The target is the response regulator SirA from Gammaproteobacteria.

Target sequence: MPTFDKELDTSGLNCPMPVMKTKKMLQSLEAGQVLHLLATDVGTKSDIPALVNKTGDQIVETSEEGGKFHFYIRKAS

Starting nanobody, numbered sequentially along the chain: QLQLVESGGGLVQAGGSMRLSCAASRNSSSAYEGWHRQAPGKQRELVAKIIYDNTDYADSVKGRFTISRDNTKNTVYLQMNSLKVEDTAVYYCAAYDDFDDRVYWGQGTQVTVSS

This is the structural model for those sequences.
């Protein structure tokens, strides 16, 4: 597992809550910090890339484990 | 507070077309706008969404439904073509408001598709 500074678990939440909560959490991070996002909504596989494309943040790793989608997102400078 | 009002629902024969409108009381964020639906006895499900400039659709409606936005009128549309009986539901629009970080919902409009 990559190291991370903050974690956000959106398991059980459906569109649009995972992406909107991720947006808000990313606004609270300092440049270079990493968010670990957990989600169960399959929509996040397209929503999270769309979000970071708009904000300029970077997905540094993704995985699927334990019935959950994992995203590691680095806050841009 | 953001208010959303759906219109355009009603009765339509299978194979027909219908356009829903969702008028917002003011500008809101482009972060999320979407259409969801709830059929009797079922949970509310996503139909179509716009996240910033990216559109996406439920598999059951791809190729038949189109979501679009008119920013000059603060209105989001759902064009529904080739309607099927299983599309019968109450359709709700939803929008995210940056002002208070909330998702707001309309009152819903009934769409009934008859065979």
């Amino acid at each position: 597992m990559p190291t991370f500074d903050k974690e956000l678990d959106t398991s059980g939440l459906n569109c649009p809550m995972p992406v909107m909560k991720t947006k808000k959490m990313l606004q609270s991070l300092e440049a270079g910090q990493v968010l670990h996002l957990l989600a169960t909504d399959v929509g996040t596989k397209s929503d999270i890339p769309a979000l970071v494309n708009k904000t300029g943040d970077q997905i540094v790793e993704t995985s699927e484990e334990g019935g959950k989608f994992h995203f590691y997102i680095r806050k841009a400078s | 507070q953001l208010q959303l009002v759906e219109s355009g629902g009603g009765l339509v024969q299978a194979g027909g077309s219908m356009r829903l409108s969702c008028a917002a009381s003011r500008n809101s964020s482009s972060a999320y706008e979407g259409w969801h639906r709830q059929a009797p006895g079922k949970q509310r499900e996503l139909v179509a969404k716009i996240i910033y400039d990216n559109t996406d659709y439920a598999d059951s409606v791809k190729g038949r439904f189109t979501i679009s936005r008119d920013n000059t009128k603060n209105t989001v549309y759902l064009q529904m073509n080739s309607l099927k009986v299983e599309d019968t539901a109450v359709y709700y629009c939803a929008a995210y408001d940056d002002f208070d970080d909330r998702v707001y919902w309309g009152q819903g409009t009934q769409v009934t598709v008859s065979s």

Every structure here is a prediction, and every binding outcome is inferred from those predictions rather than measured.

## Variant 1: A31G

The mutation A31G, in the binder's CDR1, is predicted to bind worse, so alanine stays. The methyl group of Ala31 rests against Met20 and Lys23 on a target helix, whereas glycine only grazes Met20. Binder Tyr32 also loses target Met20, and binder Tyr96 loses target Lys23. Removing the methyl probably leaves a gap and loosens the loop.

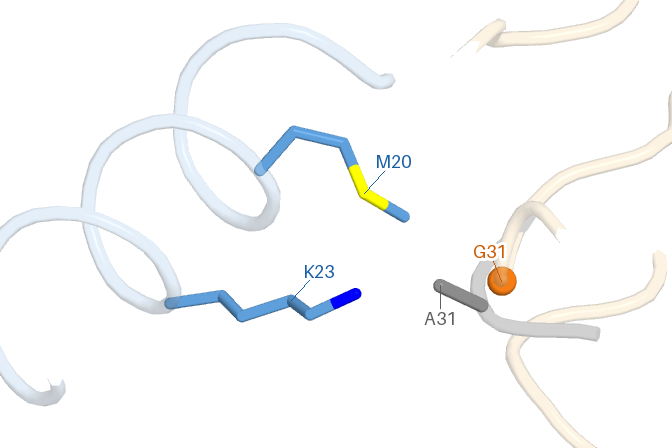
A31G beside target Met20 and Lys23, with the old side chain in gray, the new in orange and target residues in blue. Here and below, any dashes link polar atoms that lie close in one sampled model; only those that persist from model to model count as bonds in the text.

## Variant 2: N54G

With N54G in CDR2, computed binding goes down, and the mutation is dropped. Binder Asn54 lies against Ala50 on another target helix, but glycine makes no lasting contact. Although binder Ile51 gains target Val19, CDR1 gives up contacts with target Met20 and Lys23. Position 54 appears to need a side chain that reaches the helix surface.

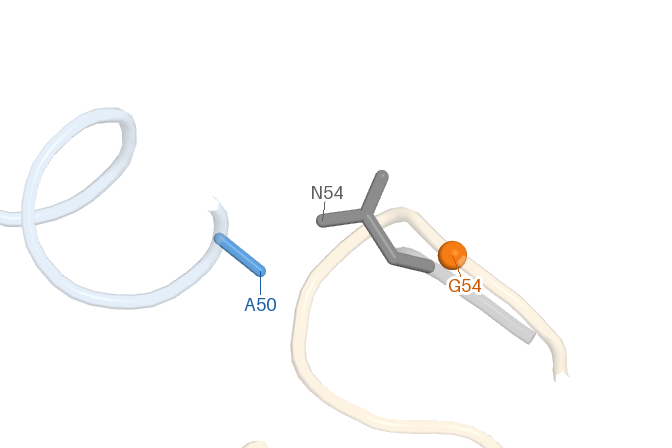
N54G shown with target Ala50.

## Variant 3: D53E

Lengthening an acidic CDR2 side chain with D53E leaves predicted binding about the same. Binder Asp53 only brushes target Lys54, while glutamate, longer by a methylene group, forms a salt bridge with it. The cost of desolvating the charges and ordering flexible side chains may offset their attraction. The parent sequence, meaning the best design so far, keeps Asp53.

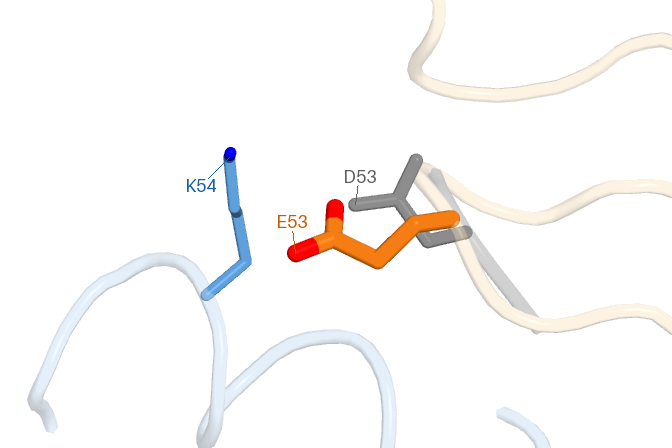
D53E shown with target Lys54.

## Variant 4: N54Y

Placing an aromatic ring in CDR2 with N54Y is expected to help. Where asparagine meets only target Ala50, tyrosine lies against both Ala50 and Ser46 and forms a hydrogen bond to the serine. These small target residues sit about a helical turn apart, and they plausibly offer a shallow surface that a flat ring can cover. Tyr54 enters the parent sequence.

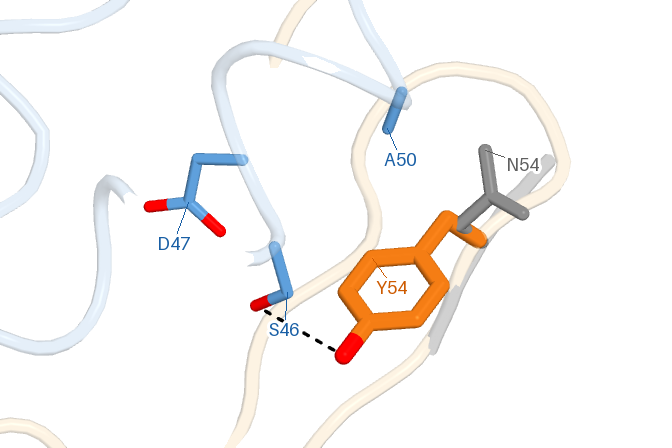
N54Y with target Ser46, Asp47 and Ala50.

## Variant 5: Y96Q

The CDR3 mutation Y96Q is neither superior nor inferior by the score. Binder Tyr96 touches target Met20 and Lys23, and glutamine retains only Met20. Meanwhile binder Asp101 stops leaning on target Lys24 and forms a salt bridge with Lys23. That exchange may compensate for the missing ring, but with no net advantage the parent sequence retains Tyr96.

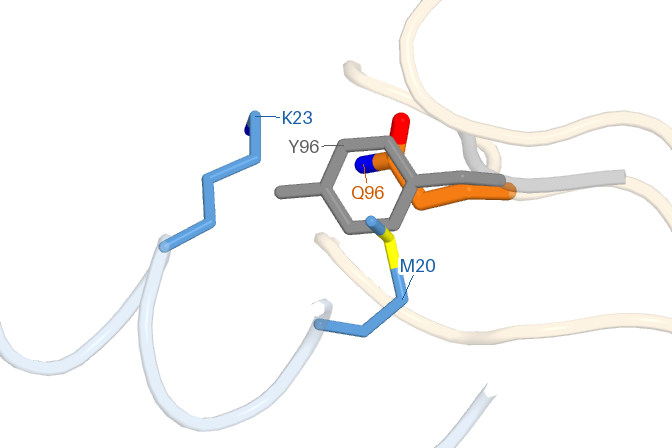
Y96Q beside target Met20 and Lys23.

## Variant 6: D101S

D101S removes a negative charge from CDR3, and the variant is predicted to bind better. Binder Asp101 forms a salt bridge with target Lys24 in the starting design, but in the current parent sequence it merely rests against that lysine. Serine preserves the contact, and binder Tyr52 gains a hydrogen bond to target Lys23. A small neutral group may be cheaper to desolvate than a poorly paired carboxylate. Ser101 is carried forward alongside Tyr54.

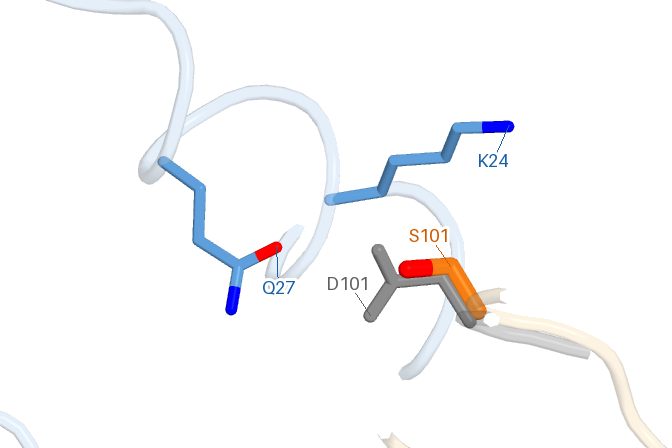
D101S with target Lys24 and Gln27.

## Variant 7: A31W

Enlarging the CDR1 alanine with A31W makes the nanobody much less likely to bind, by the model. Tryptophan keeps the contacts with target Met20 and Lys23 and extends to Val19. However, target Lys23 loses both its hydrogen bond with binder Tyr52 and its contact with binder Tyr96, suggesting that the indole crowds its neighbors. Together with the glycine result, this points to a space suited to a small side chain, and Ala31 remains.

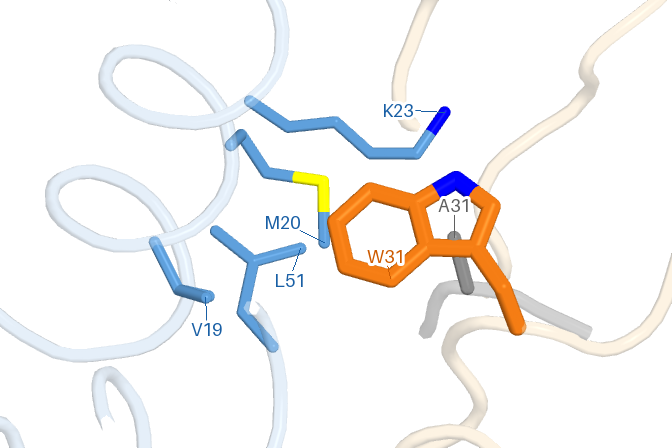
A31W among target Val19, Met20, Lys23 and Leu51.

## Variant 8: D98I

Computed binding falls sharply with D98I in CDR3. Binder Asp98 forms a salt bridge with target Lys23, whereas the nonpolar isoleucine finds no stable partner. Binder Tyr52 settles against that lysine, but CDR1 loses contacts with target Met20 and Lys23, and framework Leu46 parts from target Cys15. The charge pair seems to help position the wider interface, and Asp98 is kept.

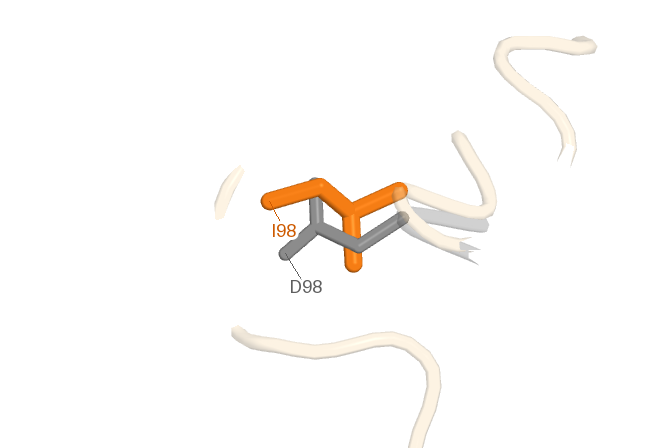
D98I, with the old binder laid onto the new pose and no target residue near enough to be drawn.

## Variant 9: I51T

The CDR2 mutation I51T is expected to hurt considerably. Binder Ile51 spans target Val19 and Asp47, touching both helices. The shorter, polar threonine stays against Asp47 and hydrogen bonds to it, but no longer reaches Val19. Binder Asp56 gains a hydrogen bond to target Ser46, while binder Ala31, Tyr32 and Leu46 all lose contacts. The new polar bonds apparently cannot replace the hydrophobic fit, so Ile51 stays.

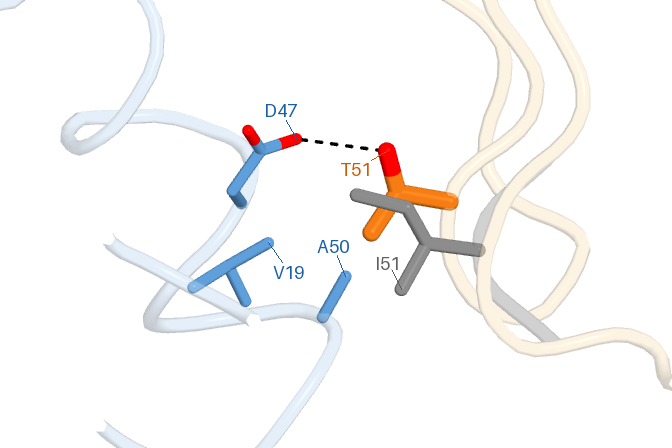
I51T with target Val19, Asp47 and Ala50.

## Variant 10: Y54K

Exchanging a CDR2 ring for a flexible cation, Y54K is inferior by the score. Binder Tyr54 covers target Ser46 and Ala50, and lysine only skims them. It forms no salt bridge with the nearby target Asp47 either. Since tyrosine also outranks asparagine, which outranks glycine, coverage of this helix surface is the likely requirement. The parent sequence keeps Tyr54.

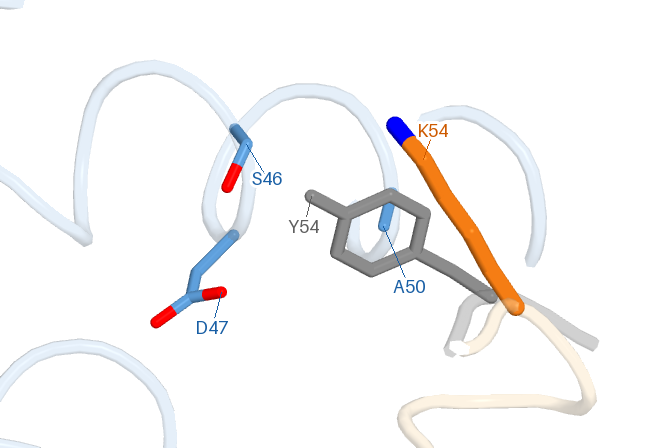
Y54K beside target Ser46, Asp47 and Ala50.

## Variant 11: V103M

The variant carrying V103M in CDR3 is predicted to bind worse and is set aside. Valine and methionine both sit against target Pro16 and Met20, and nothing else is gained or lost, so the contacts do not explain the result. One possibility is that flexible methionine pays more entropy than compact, branched valine to make the same interactions.

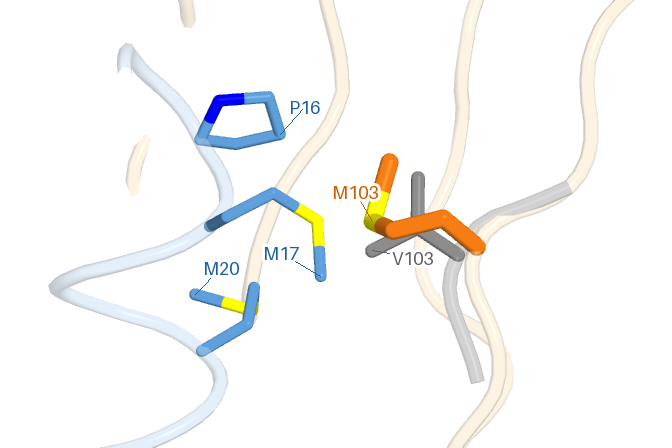
V103M with target Pro16, Met17 and Met20.

## Variant 12: I51N

Introducing an amide into CDR2 with I51N sends computed binding far down. Asparagine hydrogen bonds to target Asp47 but gives up the close fit of isoleucine against Val19 and Asp47. Binder Tyr52 loses its hydrogen bond to target Lys23, and binder Tyr96 and Ser101 separate from target Lys23 and Lys24, respectively. As with threonine, a polar group seems a poor substitute for hydrocarbon next to Val19. Ile51 is retained.

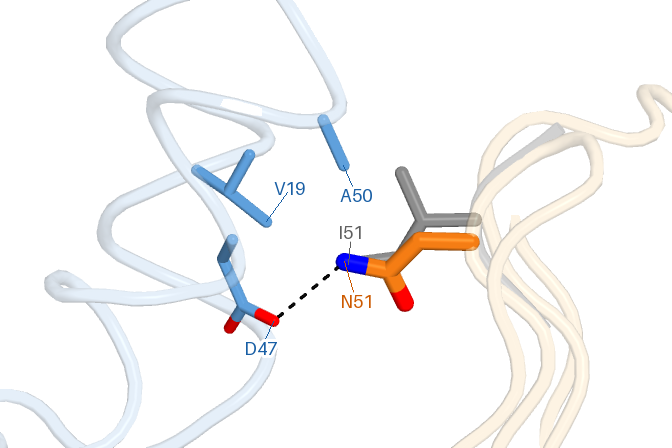
I51N beside target Val19, Asp47 and Ala50.

## Variant 13: Y52D

With Y52D in CDR2, the nanobody is far less likely to bind, by the model. Binder Tyr52 hydrogen bonds to target Lys23 and lies along target Lys54. Aspartate forms a salt bridge with Lys23 but leaves Lys54, and the existing bridge from binder Asp98 to Lys23 disappears. Binder Asp56 also comes close to the like charge of target Asp47. Despite new hydrogen bonds elsewhere, the mutation appears to swap charge partners while sacrificing the ring's contact, and it is not adopted.

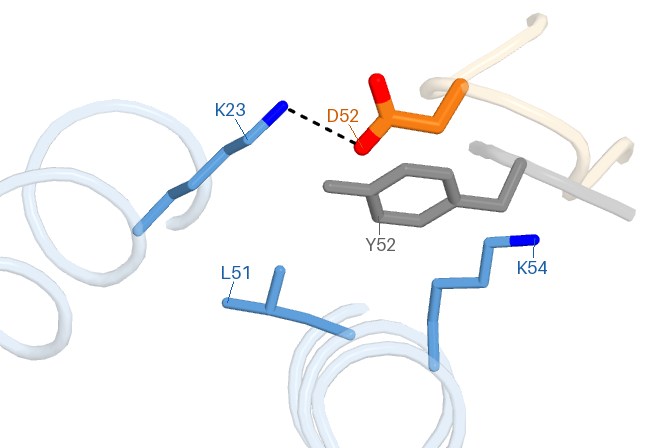
Y52D with target Lys23, Leu51 and Lys54.

## Variant 14: Y52W

Y52W puts a larger aromatic at the same position and is markedly inferior by the score. Tryptophan touches target Val19, Met20, Lys23, Leu51 and Lys54, but lacks the tyrosine's hydrogen bond to Lys23. Binder Tyr96 gains target Pro16, while binder Ala31, Tyr32 and Leu46 lose target Lys23, Met20 and Cys15, respectively. The indole probably wins its broad contact at the expense of the surrounding fit. Tyr52 stays in place.

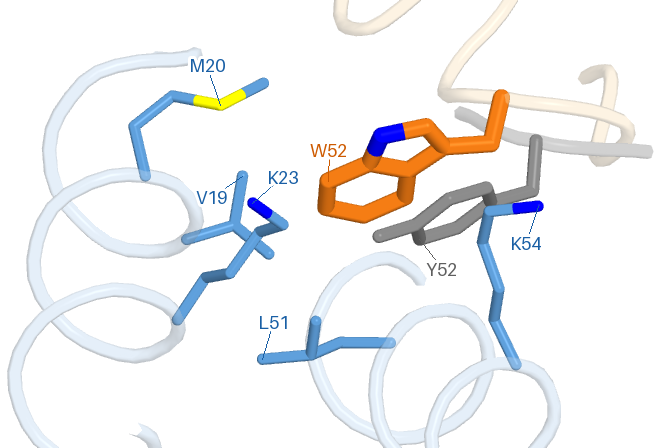
Y52W among target Val19, Met20, Lys23, Leu51 and Lys54.

## Variant 15: D98H

The CDR3 variant D98H is predicted to bind much worse. Histidine cannot reproduce the salt bridge from binder Asp98 to target Lys23 and holds no consistent target contact. Binder Tyr52 now rests against Lys23 without its hydrogen bond, and binder Ala31 and Leu46 lose contacts. Because polar histidine and nonpolar isoleucine both fare badly, the negative charge is probably what matters. The parent sequence keeps Asp98.

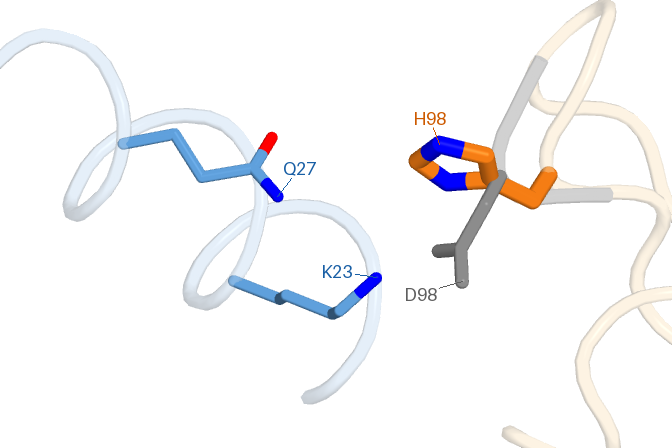
D98H with target Lys23 and Gln27.

## Variant 16: Y52R

Adding a positive charge to CDR2 with Y52R is expected to hurt greatly. The tyrosine's hydrogen bond to target Lys23 and its contact with target Lys54 give way to an arginine close to the positive Lys23. Binder Asp56 also approaches target Asp47, and binder Ala31, Tyr32 and Tyr96 shed contacts. Repulsion and a looser fit likely outweigh a new hydrogen bond from binder Ser101 to target Lys24, and Tyr52 is kept.

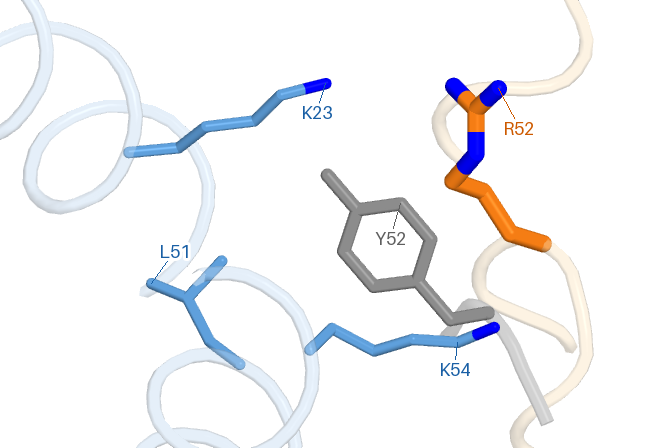
Y52R beside target Lys23, Leu51 and Lys54.

## The resulting design and what SirA favors

The best design carries N54Y and D101S and is predicted to bind far better than the starting nanobody, with a confidently modelled interface.

Final sequence: QLQLVESGGGLVQAGGSMRLSCAASRNSSSAYEGWHRQAPGKQRELVAKIIYDYTDYADSVKGRFTISRDNTKNTVYLQMNSLKVEDTAVYYCAAYDDFDSRVYWGQGTQVTVSS

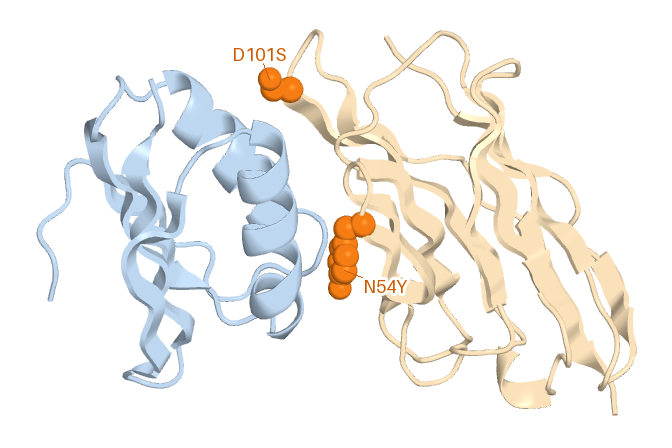
The final complex, with the target in pale blue, the binder in pale orange and side chains that differ from the start as orange spheres.

The predictions favor a binder that meets target Lys23 with an acidic side chain at position 98 and a tyrosine at position 52, which also lies along target Lys54. They favor a hydrophobic side chain at position 51 that reaches target Val19, and an aromatic ring at position 54 over target Ser46 and Ala50. Compact residues are preferred elsewhere: alanine at 31, neutral serine at 101 beside target Lys24, and valine at 103 against target Pro16 and Met20.

Binder Tyr32 and Leu46 cover the region around target Cys15, and binder Lys49 pairs with target Asp47, although no variant tests these positions. Binder positions 53 and 96 look more tolerant, accepting glutamate and glutamine, respectively, with little computed change.

The predictions argue against glycine at 31 or 54, great bulk at 31 or 52, polar replacements at 51, either charge at 52, lysine at 54, methionine at 103 and loss of the acid at 98. On this surface, an added hydrogen bond, salt bridge or wider contact is not enough to raise computed binding when the existing fit around target Val19, Met20 and Lys23 suffers.